# Shaping a nanobody against a Kurthia HAD family hydrolase

The surface this nanobody covers on its target, a HAD family hydrolase from Kurthia, is built mostly from helices and loops. It mixes aliphatic and aromatic side chains with histidines and charged residues.

Target sequence: MRFVFNLEETISFNGKIVSPYLTEMLTFLAEQGHETIFVSSKSIRDMMALLNKRFHHNKLIGGNGAVICYRGNVEQIVAFSTALFTQLKEIILKYDATYLIESDWDYAYTGGAYHRIINFVDPFKLAENLPIDAIPNAWKITILSASNRQGMIKELHTLKINMKLIDDGEMIEMTPPGLNKWNSLRTLGVQKRNYVVFGRDDDDVSMFDHAQYTVLIGKNPMLQQYADEVVEIDERIEPKIVETCKKLSVKYAVR

Starting nanobody: QVQLQESGGGSVQAGGSLTLSCAASGYTDNIFIMGWFRQAPGKENEGVAAILTSFNRTTYADSVKGRFTISRDNAKDTVYLRMNSLKPEDTAIYYCASRLLSLDNDYEWKYWGQGTQVTVSS

In silico complex, binder last:
């Protein structure tokens, strides 16, 4: 059976590496002949920092589906097209904008040394800050400041991109259209009704909708209608996840 | 505890080739990056090349790009530095070093080998 785990607040708590206790359970699933697949909103670089090295060659989905890795290689990136990225670079220049641009591993960052976001950009110093023209595959652009933000927003609305205002409207986040986590699982050869999923966030809906069995970690009104099982978050969260995994390992054992 | 053991140093003529090896032993599960540094007589220690042990990502100093290749064999916890088109200025003691996947925010190069001499003659 395939076991699909969202990372954030599902098996990685408080932004920390998956615990040794849960790492042993994930290893046990693999020893029982199950496949473990990891999914996150984070870049692949930052996902790998949350997982024991033994899982780094597993199927990994970063950027909410934008970056797909297997066996230590990028298999696919859902990036801005060359034409669209060229248009976005022109708009960035026009409005004298500062930004964070994420690629397959490296990034381009022009924010100040004291901008809050710098603490979340490559905290383990694993990547390089590249010039914008050296970025090969941009999958997310965050505008940190601009000289005429309303004018920039208006112009960005003429493009076919996903855009959302974050940090109380102070920043503009942009991604290519058509991202979801299920499409990335399908690209990795996962079939409908042939995986178990552990999730927590609204972005997990596409995976819950196509799974054989769904485990919701904590409360989420959108996911509740899809959940076959709910695991409440308390001091016993890790033992309860292990109990659920052991039960499902037996239920879906290869005969 | 991680132990690093270099091998493959020696003397060659300019234009020649050498391959260095660095075998890691001990508690290697958390090794995230392995790399090579060098120190020439009277010079500061400099980074030469680095490789992630679990992802296909390498970096090189500008002075060795196109001439040196770093590679890994994860089954043996070993990295290699293939040095081609060697120049007299590549003469140095070469050190293997490792960074762990750290929970404590220690991102410095924590474990070092004893070094292996490379000498390139004109």
């Amino acid at each position: 059976m395939r076991f699909v785990f969202n990372l954030e607040e599902t098996i990685s708590f408080n932004g920390k590496i998956v615990s040794p206790y849960l790492t042993e359970m994930l290893t046990f699933l693999a020893e029982q002949g199950h496949e473990t697949i990891f999914v996150s909103s984070k870049s692949i670089r930052d996902m790998m920092a949350l997982l024991n090295k033994r899982f780094h060659h597993n199927k990994l989905i970063g950027g909410n589906g934008a970056v797909i890795c297997y066996r230590g290689n990028v298999e696919q990136i859902v990036a801005f097209s060359t034409a669209l990225f060229t248009q976005l670079k022109e708009i960035i220049l026009k409005y004298d904008a500062t930004y964070l641009i994420e690629s397959d591993w490296d990034y381009a960052y022009t924010g100040g040394a004291y901008h809050r976001i710098i603490n979340f950009v490559d905290p383990f110093k694993l990547a390089e800050n590249l010039p914008i023209d050296a970025i090969p595959n941009a999958w997310k652009i965050t505008i940190l400041s601009a000289s005429n933000r309303q004018g920039m927003i208006k112009e960005l609305h003429t493009l076919k991109i996903n855009m959302k205002l974050i940090d109380d409207g102070e920043m503009i986040e942009m991604t290519p259209p058509g991202l979801n986590k299920w499409n990335s699982l399908r690209t990795l050869g996962v079939q409908k009704r042939n995986y178990v999923v552990f999730g927590r966030d609204d972005d997990d809906v596409s995976m819950f909708d196509h799974a054989q069995y769904t485990v919701l970690i904590g409360k989420n009104p959108m996911l509740q209608q899809y959940a076959d099982e709910v695991v409440e978050i308390d001091e016993r969260i890790e033992p309860k996840i292990v109990e659920t995994c052991k039960k499902l390992s037996v239920k879906y054992a290869v005969r | 505890q991680v132990q690093l053991q270099e091998s493959g140093g020696g003397s060659v003529q300019a234009g020649g080739s050498l391959t260095l090896s660095c075998a890691a032993s001990g508690y290697t599960d958390n090794i995230f990056i392995m790399g090579w540094f060098r120190q020439a007589p009277g010079k500061e220690n400099e980074g030469v090349a680095a490789i992630l042990t679990s992802f296909n990502r390498t970096t090189y100093a500008d002075s060795v790009k196109g001439r040196f290749t770093i590679s890994r064999d994860n089954a043996k916890d070993t990295v290699y530095l293939r040095m081609n088109s060697l120049k007299p200025e590549d003469t140095a003691i070469y050190y293997c070093a490792s960074r762990l996947l750290s929970l404590d925010n220690d991102y410095e190069w924590k474990y070092w080998g004893q070094g292996t001499q490379v000498t390139v003659s004109s």

Every structure and binding outcome described here is computed rather than measured. Each candidate is compared with the reference, the best design so far. Substitutions are always in the binder, and numbering runs sequentially along each chain.

## 1. L101S/E108L

Problem: Is L101S/E108L, in CDR3, an upgrade over the starting design?

Solution: No, it is a predicted downgrade, with no reliable binding pose. In the reference, binder L101 rests against target A49, while E108 has no steady partner. Losing a nonpolar contact may be the cost, but the two substitutions cannot be separated.

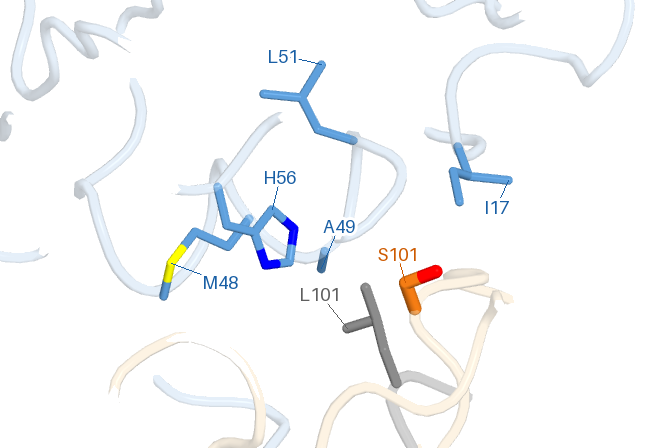
L101S near target I17, M48 and A49, with the old side chain gray, the new one orange and target residues blue. Here and below, any dashes link polar atoms that lie close in one sampled model; a bond that most other predictions lack is treated as absent in the text.

## 2. R57L/K110M

Problem: Is binding preserved in R57L/K110M?

Solution: No, predicted binding is reduced, and the binder's placement becomes uncertain. R57 in CDR2 lies against target W105 and forms a salt bridge with target D106, which leucine cannot do. Binder K110 makes no consistent contact, so R57L is the likelier cause.

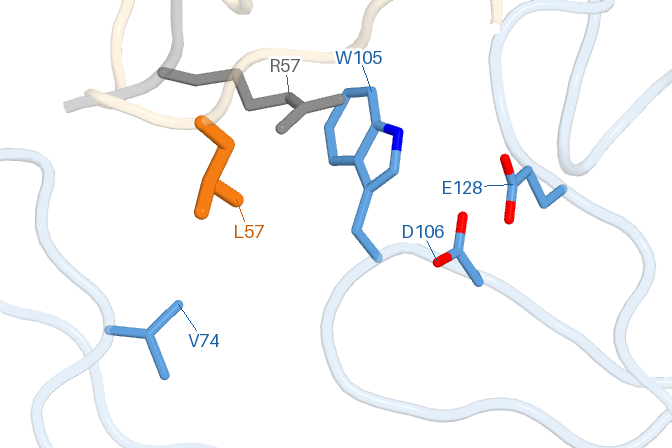
R57L beside target W105 and D106.

## 3. F55L/R57Y

Problem: Does F55L/R57Y strengthen the binder's hold?

Solution: No, modelled binding gets weaker, and no clear pose emerges. F55 in CDR2 nestles among target I44, M48, C69, G72 and W105. Leucine may underfill that pocket, while tyrosine removes the charge at binder position 57. Either could matter.

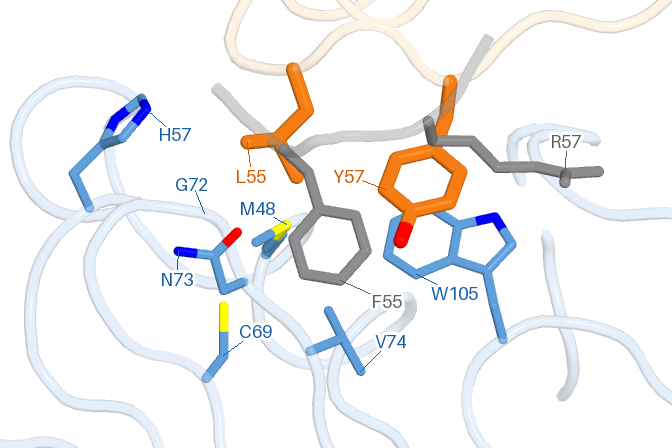
F55L/R57Y with target M48, C69, G72 and W105.

## 4. F32W/R57E

Problem: Is F32W/R57E a stronger binder?

Solution: No, it is predicted to be weaker and cannot be placed reliably. F32 in CDR1 touches target M48, H56 and L126, where tryptophan would need more room. Glutamate at binder position 57 may also repel target D106.

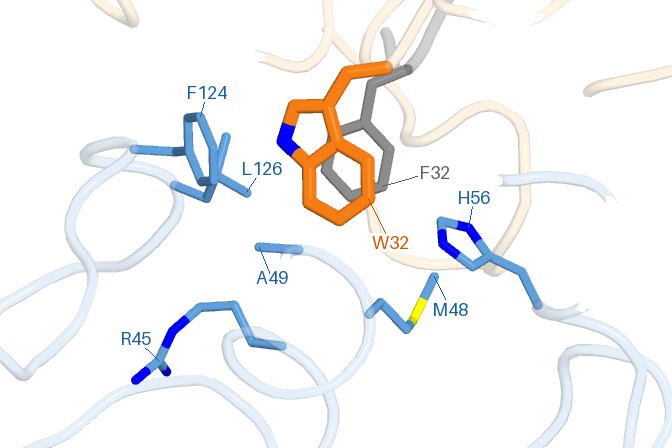
F32W among target M48, H56 and L126.

## 5. R57F/T59S

Problem: Would ordering R57F/T59S give you a better binder?

Solution: No, expect a worse one, without a dependable pose. Binder T59 only grazes target E128, so suspicion falls again on losing R57. Phenylalanine could in principle stack on target W105, but it offers no charge to target D106.

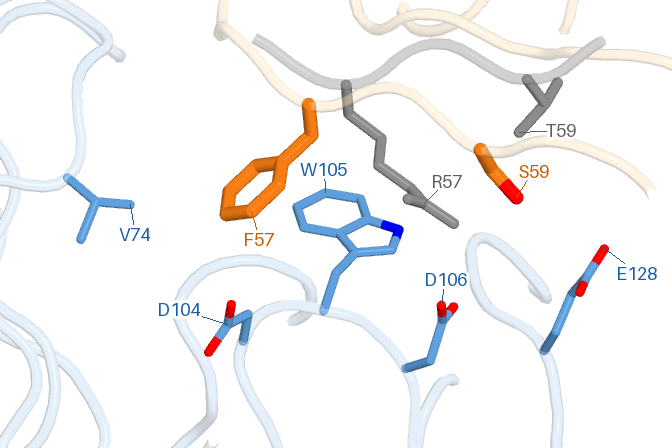
R57F/T59S near target W105, D106 and E128.

## 6. Y107M

Problem: Is Y107M, in CDR3, an upgrade over the reference?

Solution: No, it is a predicted sideways move and is not kept. Tyrosine leans on target K125, and methionine reaches both K125 and F124. The ring seems dispensable, and touching another residue brings no evident gain.

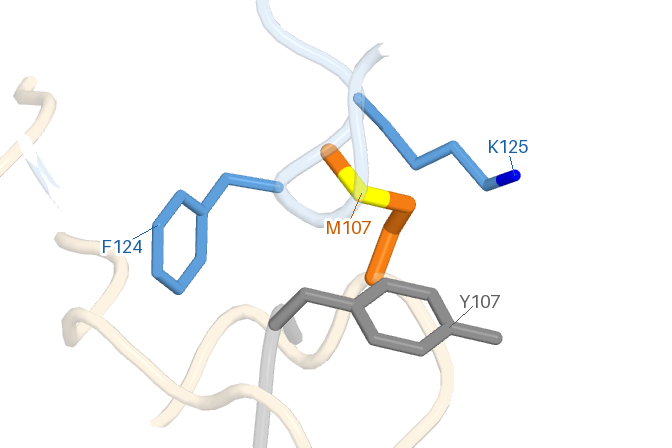
Y107M beside target F124 and K125.

## 7. S54L

Problem: Does binding survive S54L intact?

Solution: No, computed binding is reduced, leaving the pose unresolved. S54 in CDR2 sits against target H56 and hydrogen-bonds to it, with a backbone hydrogen bond to target H57 as well. Leucine lacks the hydroxyl and probably crowds this close polar fit.

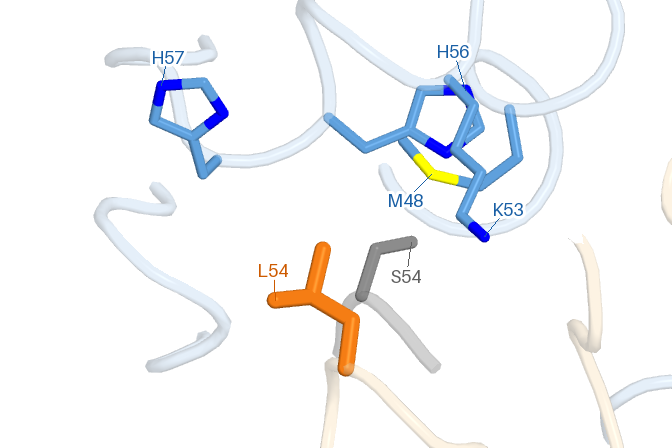
S54L next to target H56 and H57.

## 8. S54R/R99Q

Problem: Does S54R/R99Q tighten the hold on the target?

Solution: No, predicted binding weakens, with no trustworthy pose. A long arginine replaces the small serine beside target H56. In CDR3, glutamine replaces an arginine that hydrogen-bonds to the backbone of target F124 and K125. Crowding at binder position 54 would agree with S54L, though R99Q may contribute.

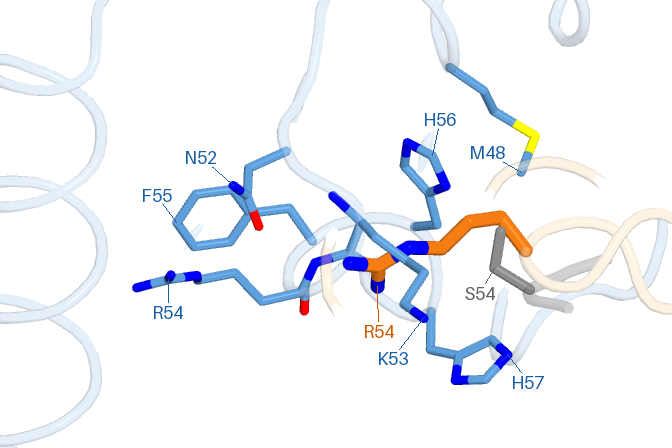
S54R laid onto the reference pose, near target K53, H56 and H57.

## 9. F32L

Problem: Is the F32L candidate a stronger binder?

Solution: No, it is predicted to bind about as well, so F32 stays. Leucine retains the contact with target L126 but gives up M48 and H56. A smaller nonpolar side chain apparently suffices in this pose.

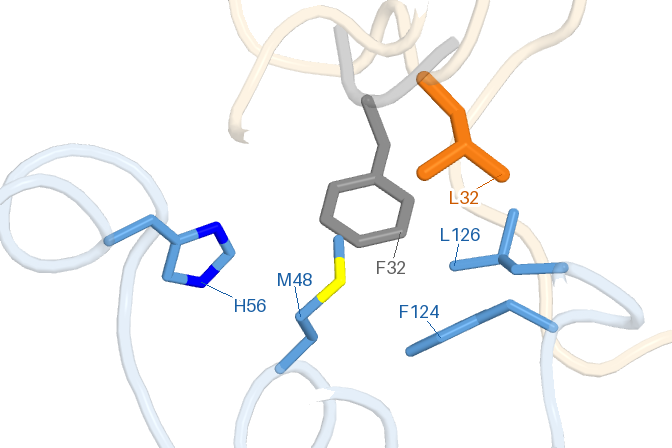
F32L with target M48, H56, F124 and L126.

## 10. R57P

Problem: Would R57P give you a better binder than you have now?

Solution: No, the prediction is a worse binder with no settled placement. This candidate isolates position 57. Proline gives up arginine's reach along target W105 and its pairing with D106, and it may also distort CDR2.

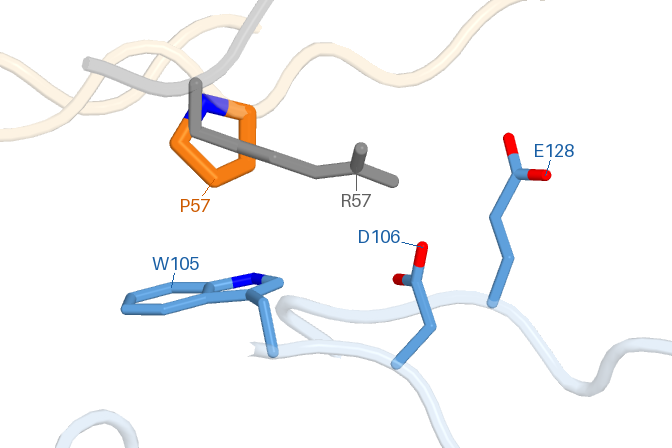
R57P near target W105, D106 and E128.

## 11. R99I

Problem: Is R99I an upgrade over the reference, which is still the starting design?

Solution: Yes, it is a large predicted upgrade and becomes the reference. Arginine's hydrogen bonds to the backbone of target F124 and K125 give way to isoleucine packing against F124.

The pose shifts too. Binder F32 and I33 both gain contact with target F124, and F32 picks up target A49 while leaving L126. Binder N56 loses its hydrogen bonds to target G72 and N73. A plausible reading is that gathering nonpolar side chains around the target's phenylalanine outweighs hydrogen bonds for which water competes.

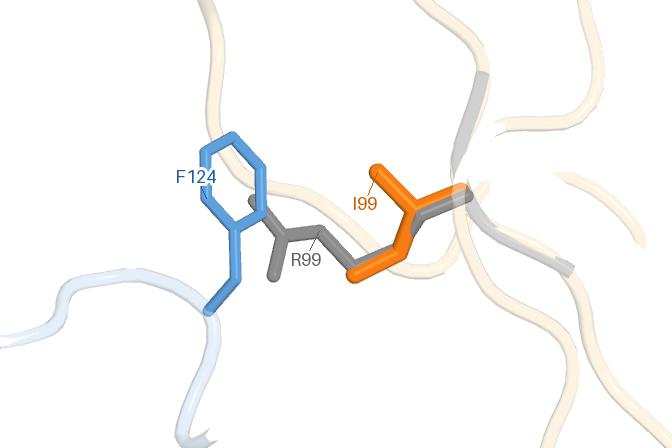
R99I at target F124, with the earlier binder laid onto the candidate's pose.

## 12. I33V

Problem: Is binding preserved when I33V is added to R99I?

Solution: Yes, predicted binding is essentially preserved, and the reference stays. I33 in CDR1 meets target F124 and L126, whereas the shorter valine only brushes L126. Binder L101 also loses touch with target K53. These losses suggest a penalty, so the contacts do not explain the tie.

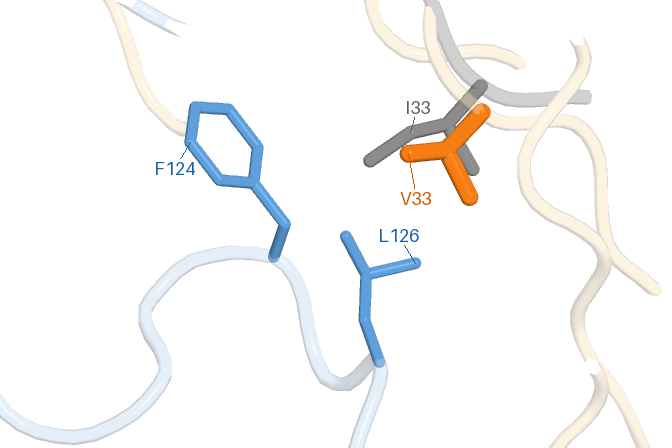
I33V beside target F124 and L126.

## 13. F32K/L101T

Problem: Does F32K/L101T strengthen the binder's grip?

Solution: No, modelled binding gets far weaker, and no credible pose remains. In the reference, binder F32 contacts target M48, A49, H56 and F124, while binder L101 contacts target I17, A49, N52 and K53. Burying a lysine charge and shortening leucine to polar threonine could both be costly, in unknown shares.

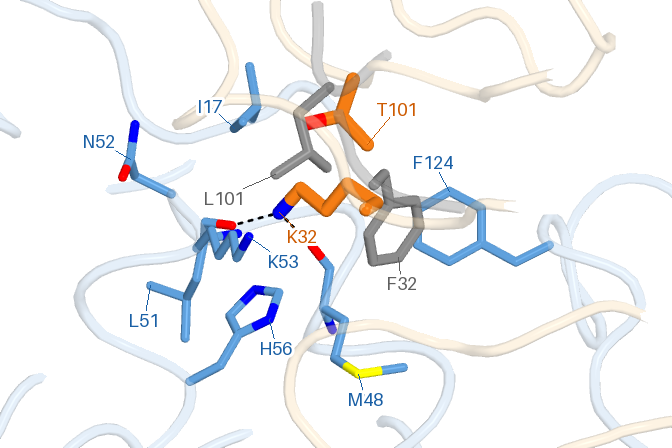
F32K/L101T among target I17, M48, N52, K53, H56 and F124.

## 14. I31V/L101I

Problem: Is I31V/L101I a stronger binder?

Solution: No, it is predicted to be weaker. Binder position 31 keeps its backbone hydrogen bond to target K53. I101, however, retains only target I17, losing A49, N52 and K53. This points to leucine's shape, since isoleucine branches closer to the backbone, although L101I is not tested alone.

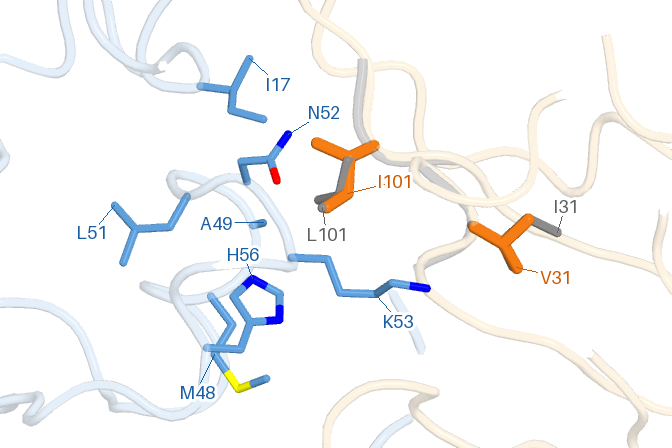
I31V/L101I near target I17, A49, N52 and K53.

## 15. F55W/Y107H

Problem: Would ordering F55W/Y107H give you a better binder?

Solution: Yes, a better binder is predicted, and both substitutions are kept. Like phenylalanine, W55 contacts target M48, C69, G72 and W105. It also reaches target I44 and trades packing against H56 for a hydrogen bond to its backbone. Binder H107 touches target F124 as tyrosine does, and binder T28 regains a backbone hydrogen bond to target K53. Tryptophan's larger ring and NH donor offer a likely explanation, but neither substitution is isolated.

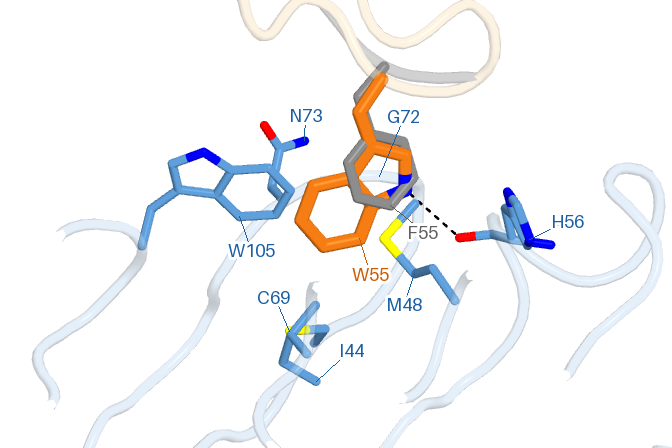
F55W among target I44, M48, H56, C69, G72 and W105.

## What this target wants from a binder

The best design overall is F55W/R99I/Y107H. It is predicted to bind far better than the start, with moderate confidence in its interface.

Final nanobody: QVQLQESGGGSVQAGGSLTLSCAASGYTDNIFIMGWFRQAPGKENEGVAAILTSWNRTTYADSVKGRFTISRDNAKDTVYLRMNSLKPEDTAIYYCASILLSLDNDHEWKYWGQGTQVTVSS

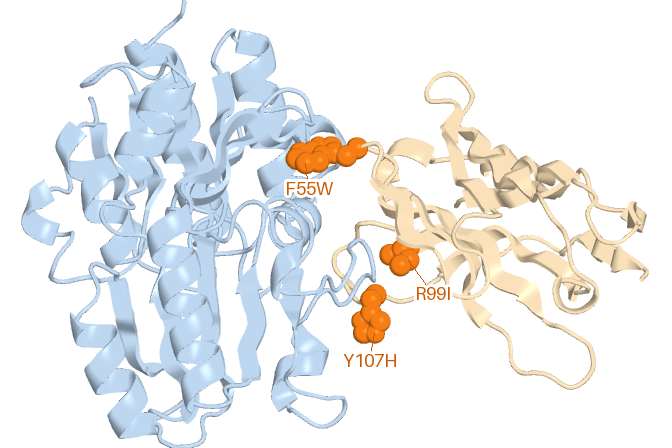
The final complex, with the target pale blue, the binder pale orange and the F55W/R99I/Y107H side chains as orange spheres.

The predictions favor nonpolar side chains around target F124, most clearly binder I99, supported by F32 and I33. They also favor a large aromatic at binder position 55 in the pocket by target M48 and W105, and leucine at 101 against target I17 and A49, though both preferences come from paired substitutions. Binder F32L, I33V and Y107M are tolerated where tried.

Among polar residues, the predictions favor a small hydrogen-bonding serine at binder position 54 beside target H56, and arginine at 57 against target W105. Every candidate replacing R57 fares worse, but all precede the pose shift, and its salt bridge is absent from the final interface. Binder T28 and I31 add backbone hydrogen bonds to target K53.

The predictions argue against bulk at binder position 54 and proline at 57 and, less directly, against charged or polar side chains at 32 and 101.